Q: The target is an NAD(P)-binding protein from Ceratobasidiaceae: MVGVAIVTGAARGIGREIALRLASDGNDVAVNDISSKQAELEQLVEEIKQLGRKSITITGDVSKETEVQAMVQKTVDELGSLDIMVANAGILPAPTPILEISEEDFDRTMGVNCKGVLYCYRAAATQMIKQGWGGRIIGASSMAGLHANPTFATYCASKFVVRAITQTAALEWGQYNITVNAYAPGFAR

The starting design is a 63-residue minibinder: GADYTVVRSYVKYDEDNGYYYAMYELLVDGKVLVMESWHPAGTDESKINYDDPAIRAVIEAYN

Folding the sequences together gives this model.
Amino acid sequence: MVGVAIVTGAARGIGREIALRLASDGNDVAVNDISSKQAELEQLVEEIKQLGRKSITITGDVSKETEVQAMVQKTVDELGSLDIMVANAGILPAPTPILEISEEDFDRTMGVNCKGVLYCYRAAATQMIKQGWGGRIIGASSMAGLHANPTFATYCASKFVVRAITQTAALEWGQYNITVNAYAPGFAR
Amino acid sequence: GADYTVVRSYVKYDEDNGYYYAMYELLVDGKVLVMESWHPAGTDESKINYDDPAIRAVIEAYN
């Protein structure tokens, strides 16, 4: 059976490269980003098709659970299943001392980086449990989720939360042959 | 694809809480990448590794 993956935040950067690698490994791939990235997603879909795999674009805001649920449903409807969820979408706010962090920036960052990951995990696991053969869920943390840095309190907090959600999900869903992993990009030495 | 080196890795069973924690620190094209996973009690420890195709796709995409 052909594997089916979703990659969020796929228009550029590591999300784009993950989508291409999953396709070259023989998966069909749904690629997600916000609507302003539609052209970049269409280019990525064409590249995946050149690798001989099926691919679709799905614009959506991961901070909105109904949009994440719709993304999973569209992937299943058009590609046949969901086997791999890569919750890569995230934002990095400007460096800001703690005494100057606005509620708006805090809430926006937590909405995308924390709620977005929770929603992707939850929607993917619900579908994978229904399918009955397990799956793979992978979330984007950061070295900022392992070690805090001055002026990045909001971002660091959001990435610490990703690690917490990942740990809990992995322990709850192992019984379904679902693994949940986090990756933490860092700095060159 | 990117070449990578495993700098260090370990799998530890937390006896107090009943789970495995796995950590893999890699250098991928000179940049640090850490992979973490948690696994419930009863997991076959020999299968806790970065050889999973989905995990390898993330590692090899990081460049």
């Amino acid at each position: 059976m052909v594997g089916v993956a979703i990659v969020t935040g796929a228009a550029r950067g590591i999300g784009r490269e993950i989508a291409l690698r999953l396709a070259s490994d023989g998966n069909d791939v749904a690629v997600n980003d916000i609507s302003s990235k539609q052209a970049e997603l269409e280019q990525l879909v064409e590249e995946i098709k050149q690798l001989g795999r099926k691919s679709i674009t799905i614009t959506g805001d991961v901070s909105k659970e109904t949009e994440v649920q719709a993304m999973v449903q569209k992937t299943v409807d058009e590609l046949g299943s969901l086997d791999i969820m890569v919750a890569n979408a995230g934002i990095l706010p400007a460096p800001t001392p703690i005494l100057e962090i606005s509620e708006e920036d805090f809430d926006r960052t937590m909405g995308v980086n924390c709620k977005g990951v929770l929603y992707c995990y939850r929607a993917a696991a619900t579908q994978m449990i229904k399918q009955g053969w397990g799956g793979r869920i992978i979330g984007a943390s950061s070295m900022a989720g392992l070690h805090a840095n001055p002026t990045f309190a909001t971002y660091c907090a959001s990435k610490f939360v990703v690690r917490a959600i990942t740990q809990t999900a992995a322990l709850e869903w192992g019984q379904y042959n679902i693994t949940v992993n986090a990756y933490a990009p860092g700095f060159a030495r | 694809g990117a070449d990578y080196t495993v700098v260090r890795s370990y799998v530890k069973y937390d006896e107090d809480n009943g789970y495995y924690y796995a950590m893999y620190e890699l250098l991928v094209d000179g940049k640090v990448l850490v992979m973490e996973s948690w696994h419930p009690a009863g997991t076959d420890e020999s299968k806790i590794n970065y050889d999973d195709p989905a995990i390898r796709a993330v590692i090899e995409a990081y460049n």

How does it sit?

A: All structures and binding outcomes here are predictions from modeled complexes, not measurements. The binder's third strand forms backbone hydrogen bonds with target Ala182, Ala184 and Gly186, while its helix lies against target Ile18, Leu22 and Ile138.

Q: What does G30V/P40L do? Binder Gly30 has no lasting target contact, and Pro40 rests against target Leu171 and Gly174.

A: It is predicted to weaken binding greatly. No reliable bound arrangement emerges, so contacts cannot explain why. Glycine and proline both shape the backbone, and either loss could matter.

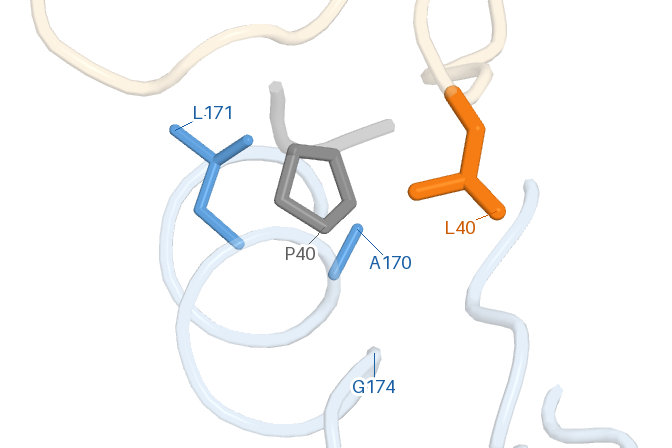
P40L overlaid on the earlier design's pose, with the old side chain gray, the new one orange, and target Ala170, Leu171 and Gly174 blue. Here and below, any dashes link polar atoms that lie close in one sampled model; the description keeps to bonds found in a majority of the models.

Q: And A54W/E60D? In the binder's helix, Ala54 touches target Ile84 and Arg136, and Glu60 forms a salt bridge with target Arg21.

A: This is a poorer predicted binder than the start. Asp60 keeps the bridge. Trp54 meets target Ile138 and Asn181, while binder Ile55 loses both, suggesting that the large ring displaces its neighbor.

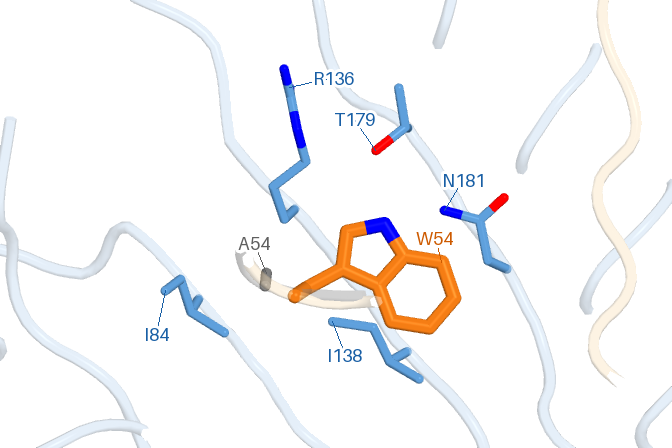
A54W among target Ile84, Arg136, Ile138 and Asn181.

Q: What about V34M/Y62V? Strand residue Val34 touches target Met143 and Leu146. Tyr62, just past the helix, touches target Ile14 and Pro185 and hydrogen-bonds to the Gly186 backbone.

A: The pair is computed to be unfavorable. Met34 preserves valine's contacts, but Val62 holds none, so losing the tyrosine is the likelier cause.

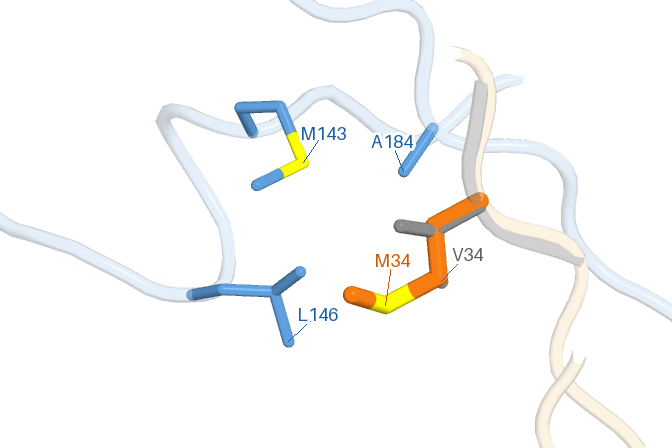
V34M beside target Met143, Leu146 and Ala184.

Q: G30A/L33A changes the loop glycine and a strand leucine lying against target Tyr183. What happens?

A: It is predicted to bind far worse, and the start remains the best design so far. The binder cannot be placed with confidence. Lost hydrophobic surface or a strained loop could be responsible.

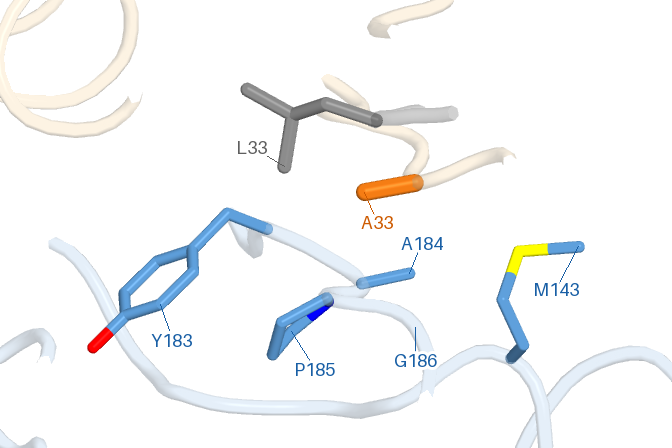
L33A near target Tyr183 and Pro185.

Q: How about M35I/W38T/E45K? On the strand, Met35 touches target Tyr183, and Trp38 touches target Thr166 and Gln167. Loop residue Glu45 has no regular target partner.

A: This is a better predicted binder and becomes the best design so far. Ile35 keeps target Tyr183, Thr38 meets target Ala170, and Lys45 stays free. Binder Asn17 and Tyr21 gain contacts with target Leu171 and Gln167, respectively. Beta-branched isoleucine and threonine suit strands and may steady this one, though no substitution is isolated.

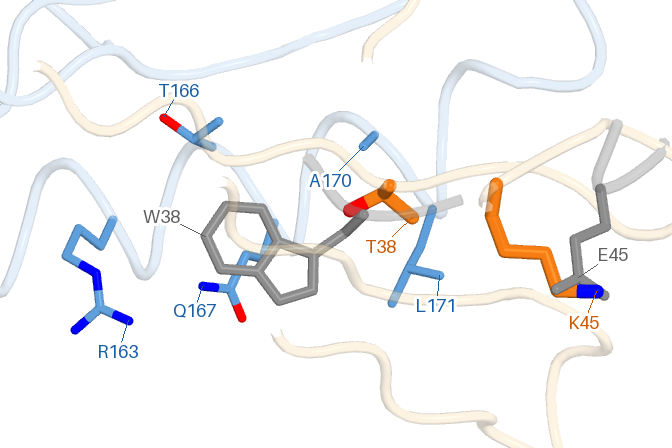
W38T and E45K, with target Thr166, Gln167 and Ala170.

Q: What does E36K/R56K/A57L do to that design? Strand residue Glu36 pairs with target Arg163. In the helix, Arg56 pairs with target Asp25, and Ala57 touches target Leu22.

A: It is computed to be strongly unfavorable, with no dependable placement. Lysine facing the positive target Arg163 is a plausible cause, though the helix substitutions may contribute.

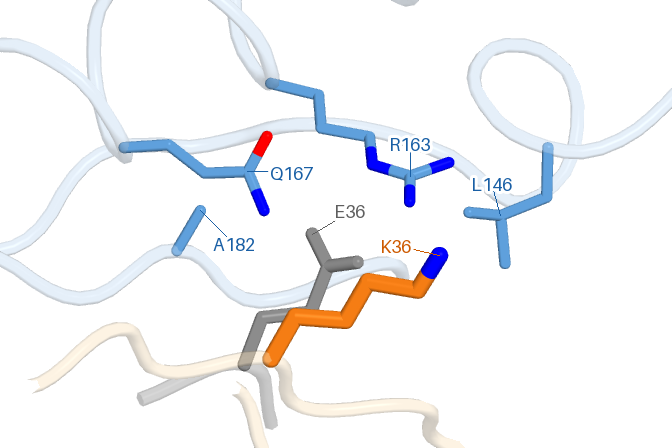
E36K near target Leu146, Arg163 and Gln167.

Q: And I55L/R56A, in the helix? Ile55 touches target Asn181, and Arg56 has that salt bridge to target Asp25.

A: The design is predicted to bind much worse. Leu55 adds target Ile138, but the bridge disappears, as do hydrogen bonds from binder Ser37 and Asp52 to target Asn181 and Thr179. Extra packing apparently cannot replace those polar links.

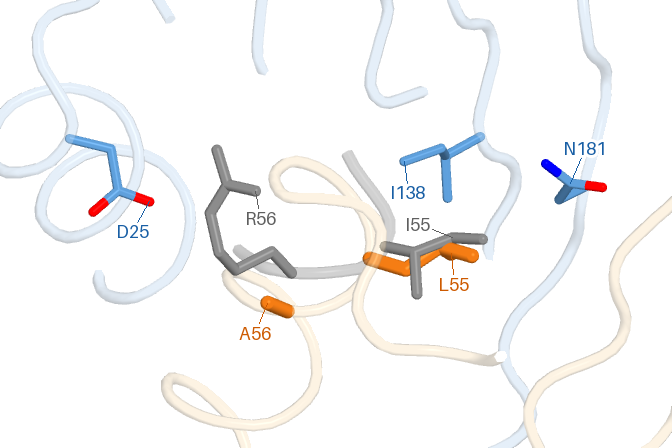
I55L and R56A with target Asp25, Ile138 and Asn181.

Q: Y4F/N49T/D51N alters one position in the first strand and two loop positions, none in sustained contact with the target. What follows?

A: It is predicted to strengthen binding, and all three substitutions carry forward. They remain off the interface, though binder Val34 gains target Met143, Thr38 gains target Gln167 and Leu171, and some other contacts lapse. The effect may be indirect; the contacts do not settle its cause.

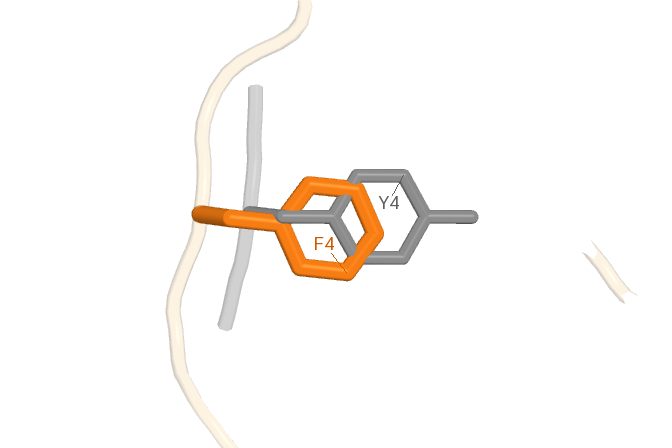
Y4F, with no target residue near enough to be drawn.

Q: What about G18R/A61S? Binder Gly18, in the second strand, has no persistent target contact, while helix residue Ala61 lies against target Glu17 and Ile18.

A: The pair is computed to be favorable, giving a new best design so far. Ser61 keeps alanine's contacts and adds a hydrogen bond to the backbone of target Glu17. Binder Arg18 only grazes target Leu171, so the added bond is an appealing explanation, but the two effects cannot be separated.

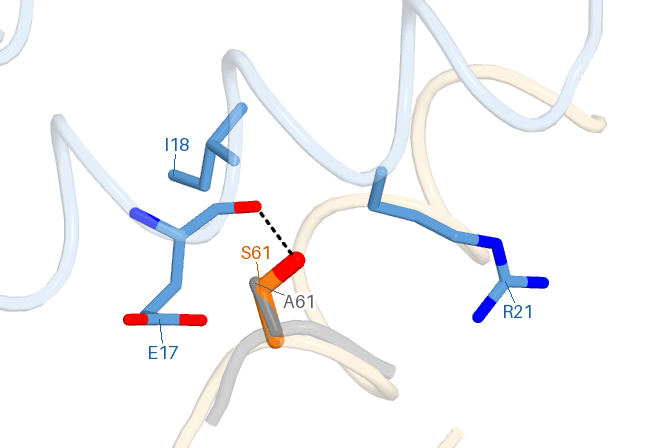
A61S beside target Glu17, Ile18 and Arg21.

Q: How does T38N/P53S/S61V fare? Thr38 touches target Gln167, Ala170 and Leu171, helix residue Pro53 brushes target Asp25, and Ser61 makes that hydrogen bond.

A: It is a much poorer predicted binder, and its position on the target is uncertain. Valine lacks serine's hydroxyl, asparagine suits strands less than threonine, and proline may help start the helix. Any of these could matter.

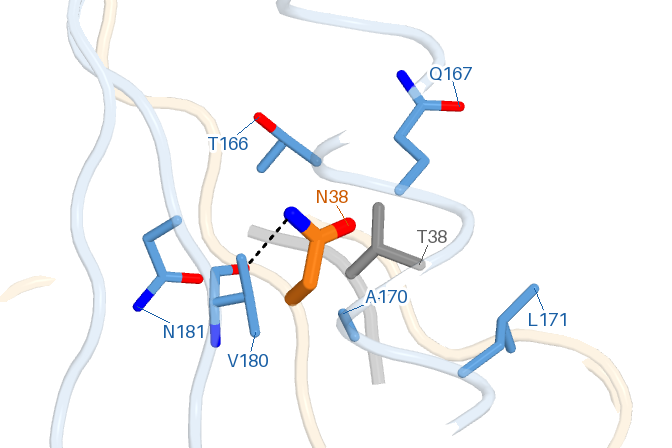
T38N among target Gln167, Ala170 and Leu171.

Q: And K31E/V34E/I55V? Strand residue Lys31 skims target Ala188, Val34 covers target Met143 and Leu146, and Ile55 meets target Asn181.

A: This is predicted to weaken binding sharply. Glu31 gains a salt bridge to target Arg189 and Val55 adds target Ile138, but Glu34 puts a charge against the same hydrophobic pair, which is probably costly. Binder Ser37 also loses its hydrogen bond to target Asn181.

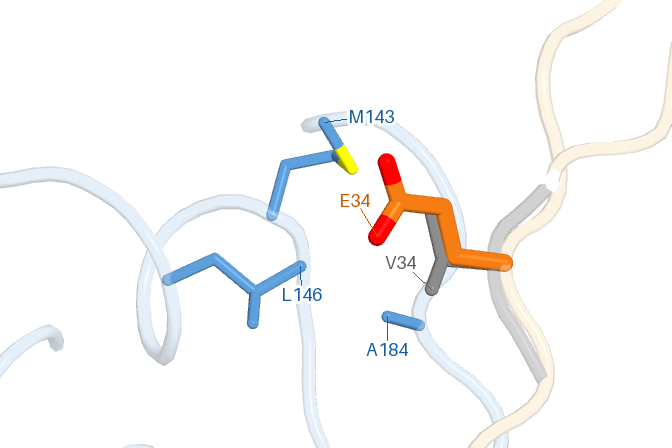
V34E beside target Met143 and Leu146.

Q: What comes of A57T/S61D/Y62E? Ala57 touches target Leu22, Ser61 meets target Glu17 and Ile18, and Tyr62 engages target Ile14, Pro185 and Gly186.

A: The combination is computed to be highly unfavorable and yields no trustworthy complex. New negative charges near target Glu17 may be repelled, and the tyrosine ring is gone too.

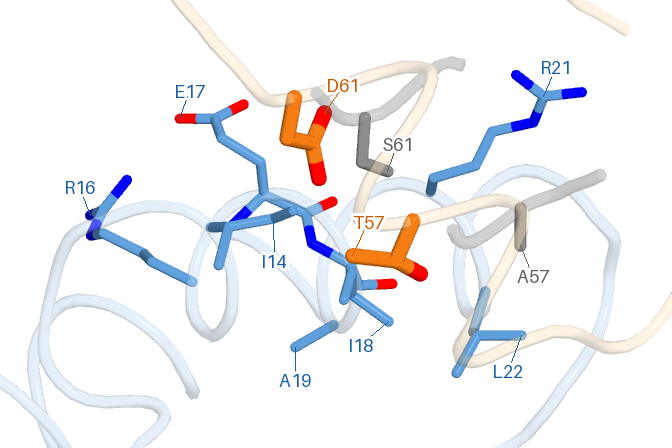
A57T and S61D overlaid on the earlier design's pose, with target Glu17, Ile18, Arg21 and Leu22.

Q: What about L33N/S37E/A57G? Leu33 lies against target Tyr183 and Pro185, strand residue Ser37 hydrogen-bonds to target Asn181, and Ala57 touches target Leu22.

A: It is predicted to bind far worse, with no clear placement from which to read contacts. Asparagine may suit the nonpolar patch poorly, glutamate may disrupt the hydrogen bond, and glycine may loosen the helix.

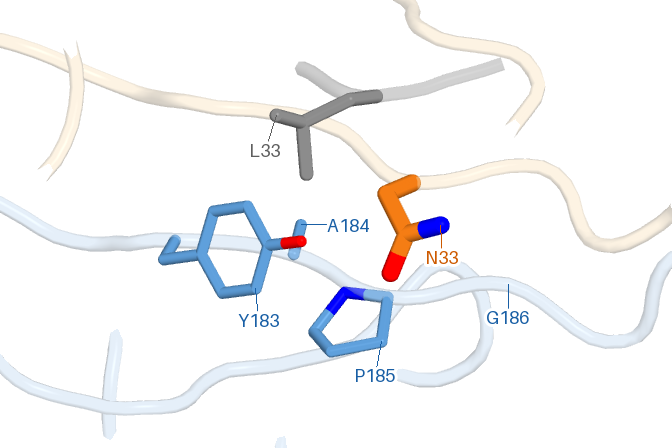
L33N near target Tyr183, Pro185 and Gly186.

Q: How does Y19M/I55L/V58I compare? Tyr19, in the binder's second strand, touches target Leu171. In the helix, Ile55 meets target Asn181, and Val58 nestles among target Ile18, Ile138 and Tyr183.

A: It is a poorer predicted binder than the best design so far. Those contacts persist, while Leu55 adds target Ile138 and Ile58 adds target Val86. The contacts do not explain the decline, though crowding is possible.

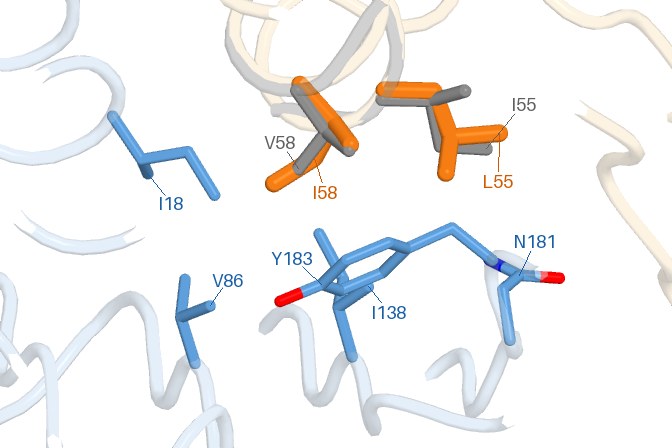
V58I and I55L among target Ile18, Val86, Ile138, Asn181 and Tyr183.

Q: And D52E/A54L/A57L? Loop residue Asp52 forms a salt bridge with target Arg136, Ala54 touches target Ile84 and Arg136, and Ala57 touches target Leu22.

A: These substitutions are predicted to weaken binding greatly. The bridge survives and both leucines reach more of the target, but binder Ser61 loses its hydrogen bond to target Glu17. The added bulk may shift the helix.

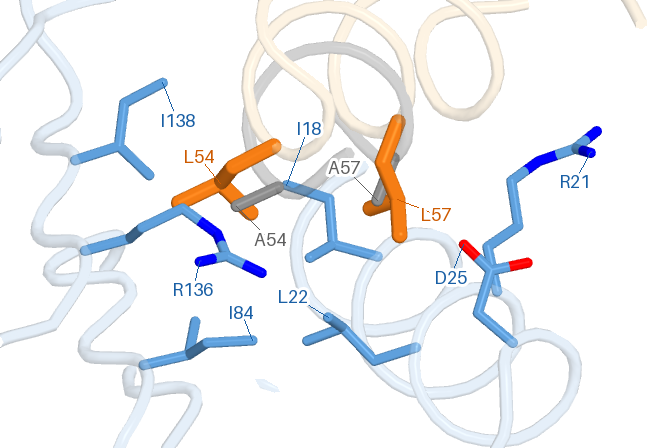
A54L and A57L with target Ile18, Leu22, Ile84 and Arg136.

Q: What does E36Y/Y62I do? Glu36 pairs with target Arg163, and Tyr62 contacts target Ile14, Pro185 and Gly186.

A: The result is a far poorer predicted binder. Tyr36 keeps the backbone bond to target Ala182 and hydrogen-bonds to target Ser141, but forfeits the salt bridge. Ile62 retains only target Ile14. Both losses probably contribute.

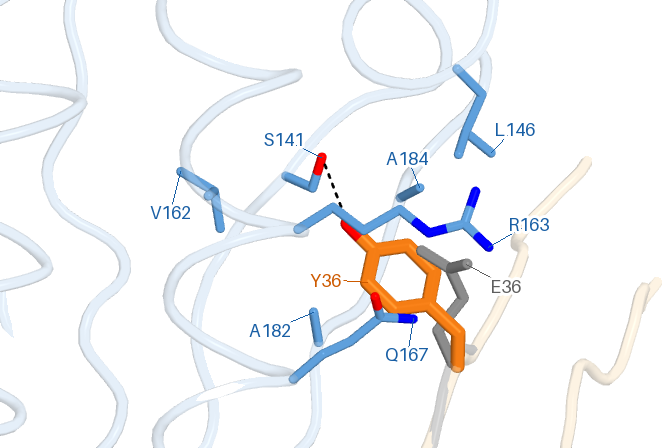
E36Y among target Ser141, Leu146, Arg163 and Ala182.

Q: Which design is best overall?

A: The one combining M35I/W38T/E45K, Y4F/N49T/D51N and G18R/A61S. It is predicted to bind far better than the start, with a confidently modeled interface.

Its sequence is: GADFTVVRSYVKYDEDNRYYYAMYELLVDGKVLVIESTHPAGTDKSKITYNDPAIRAVIESYN

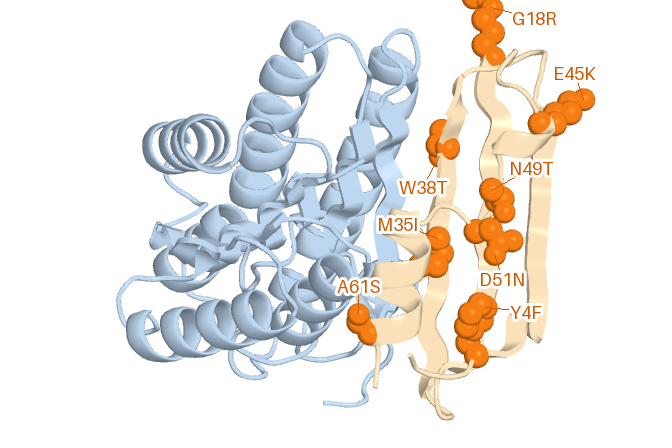
The whole final complex, with the target pale blue, the binder pale orange and side chains that differ from the start as orange spheres.

Q: What does this target want from a binder?

A: The predictions favor a strand whose positions 32, 34 and 36 pair with the target's backbone. It carries hydrophobic Leu33 and Ile35 against target Tyr183, Val34 against target Met143 and Leu146, and acidic Glu36 opposite target Arg163. Small, polar Ser37 bonds to target Asn181, while compact Thr38 and Pro40 meet target Leu171.

Along the helix, they favor small residues at 54, 57 and 61, with branched hydrophobic Ile55 and Val58 between them. Binder Asp52 and Glu60 complement target Arg136 and Arg21, and Tyr62 supplies both a ring and a hydrogen bond.

They disfavor bulk at binder positions 54 and 57, acidic residues at 34, 61 and 62, and replacing Gly30, Leu33, Glu36, Ile55, Arg56 or Tyr62. Because substitutions always come in groups here, each single-position preference is an inference.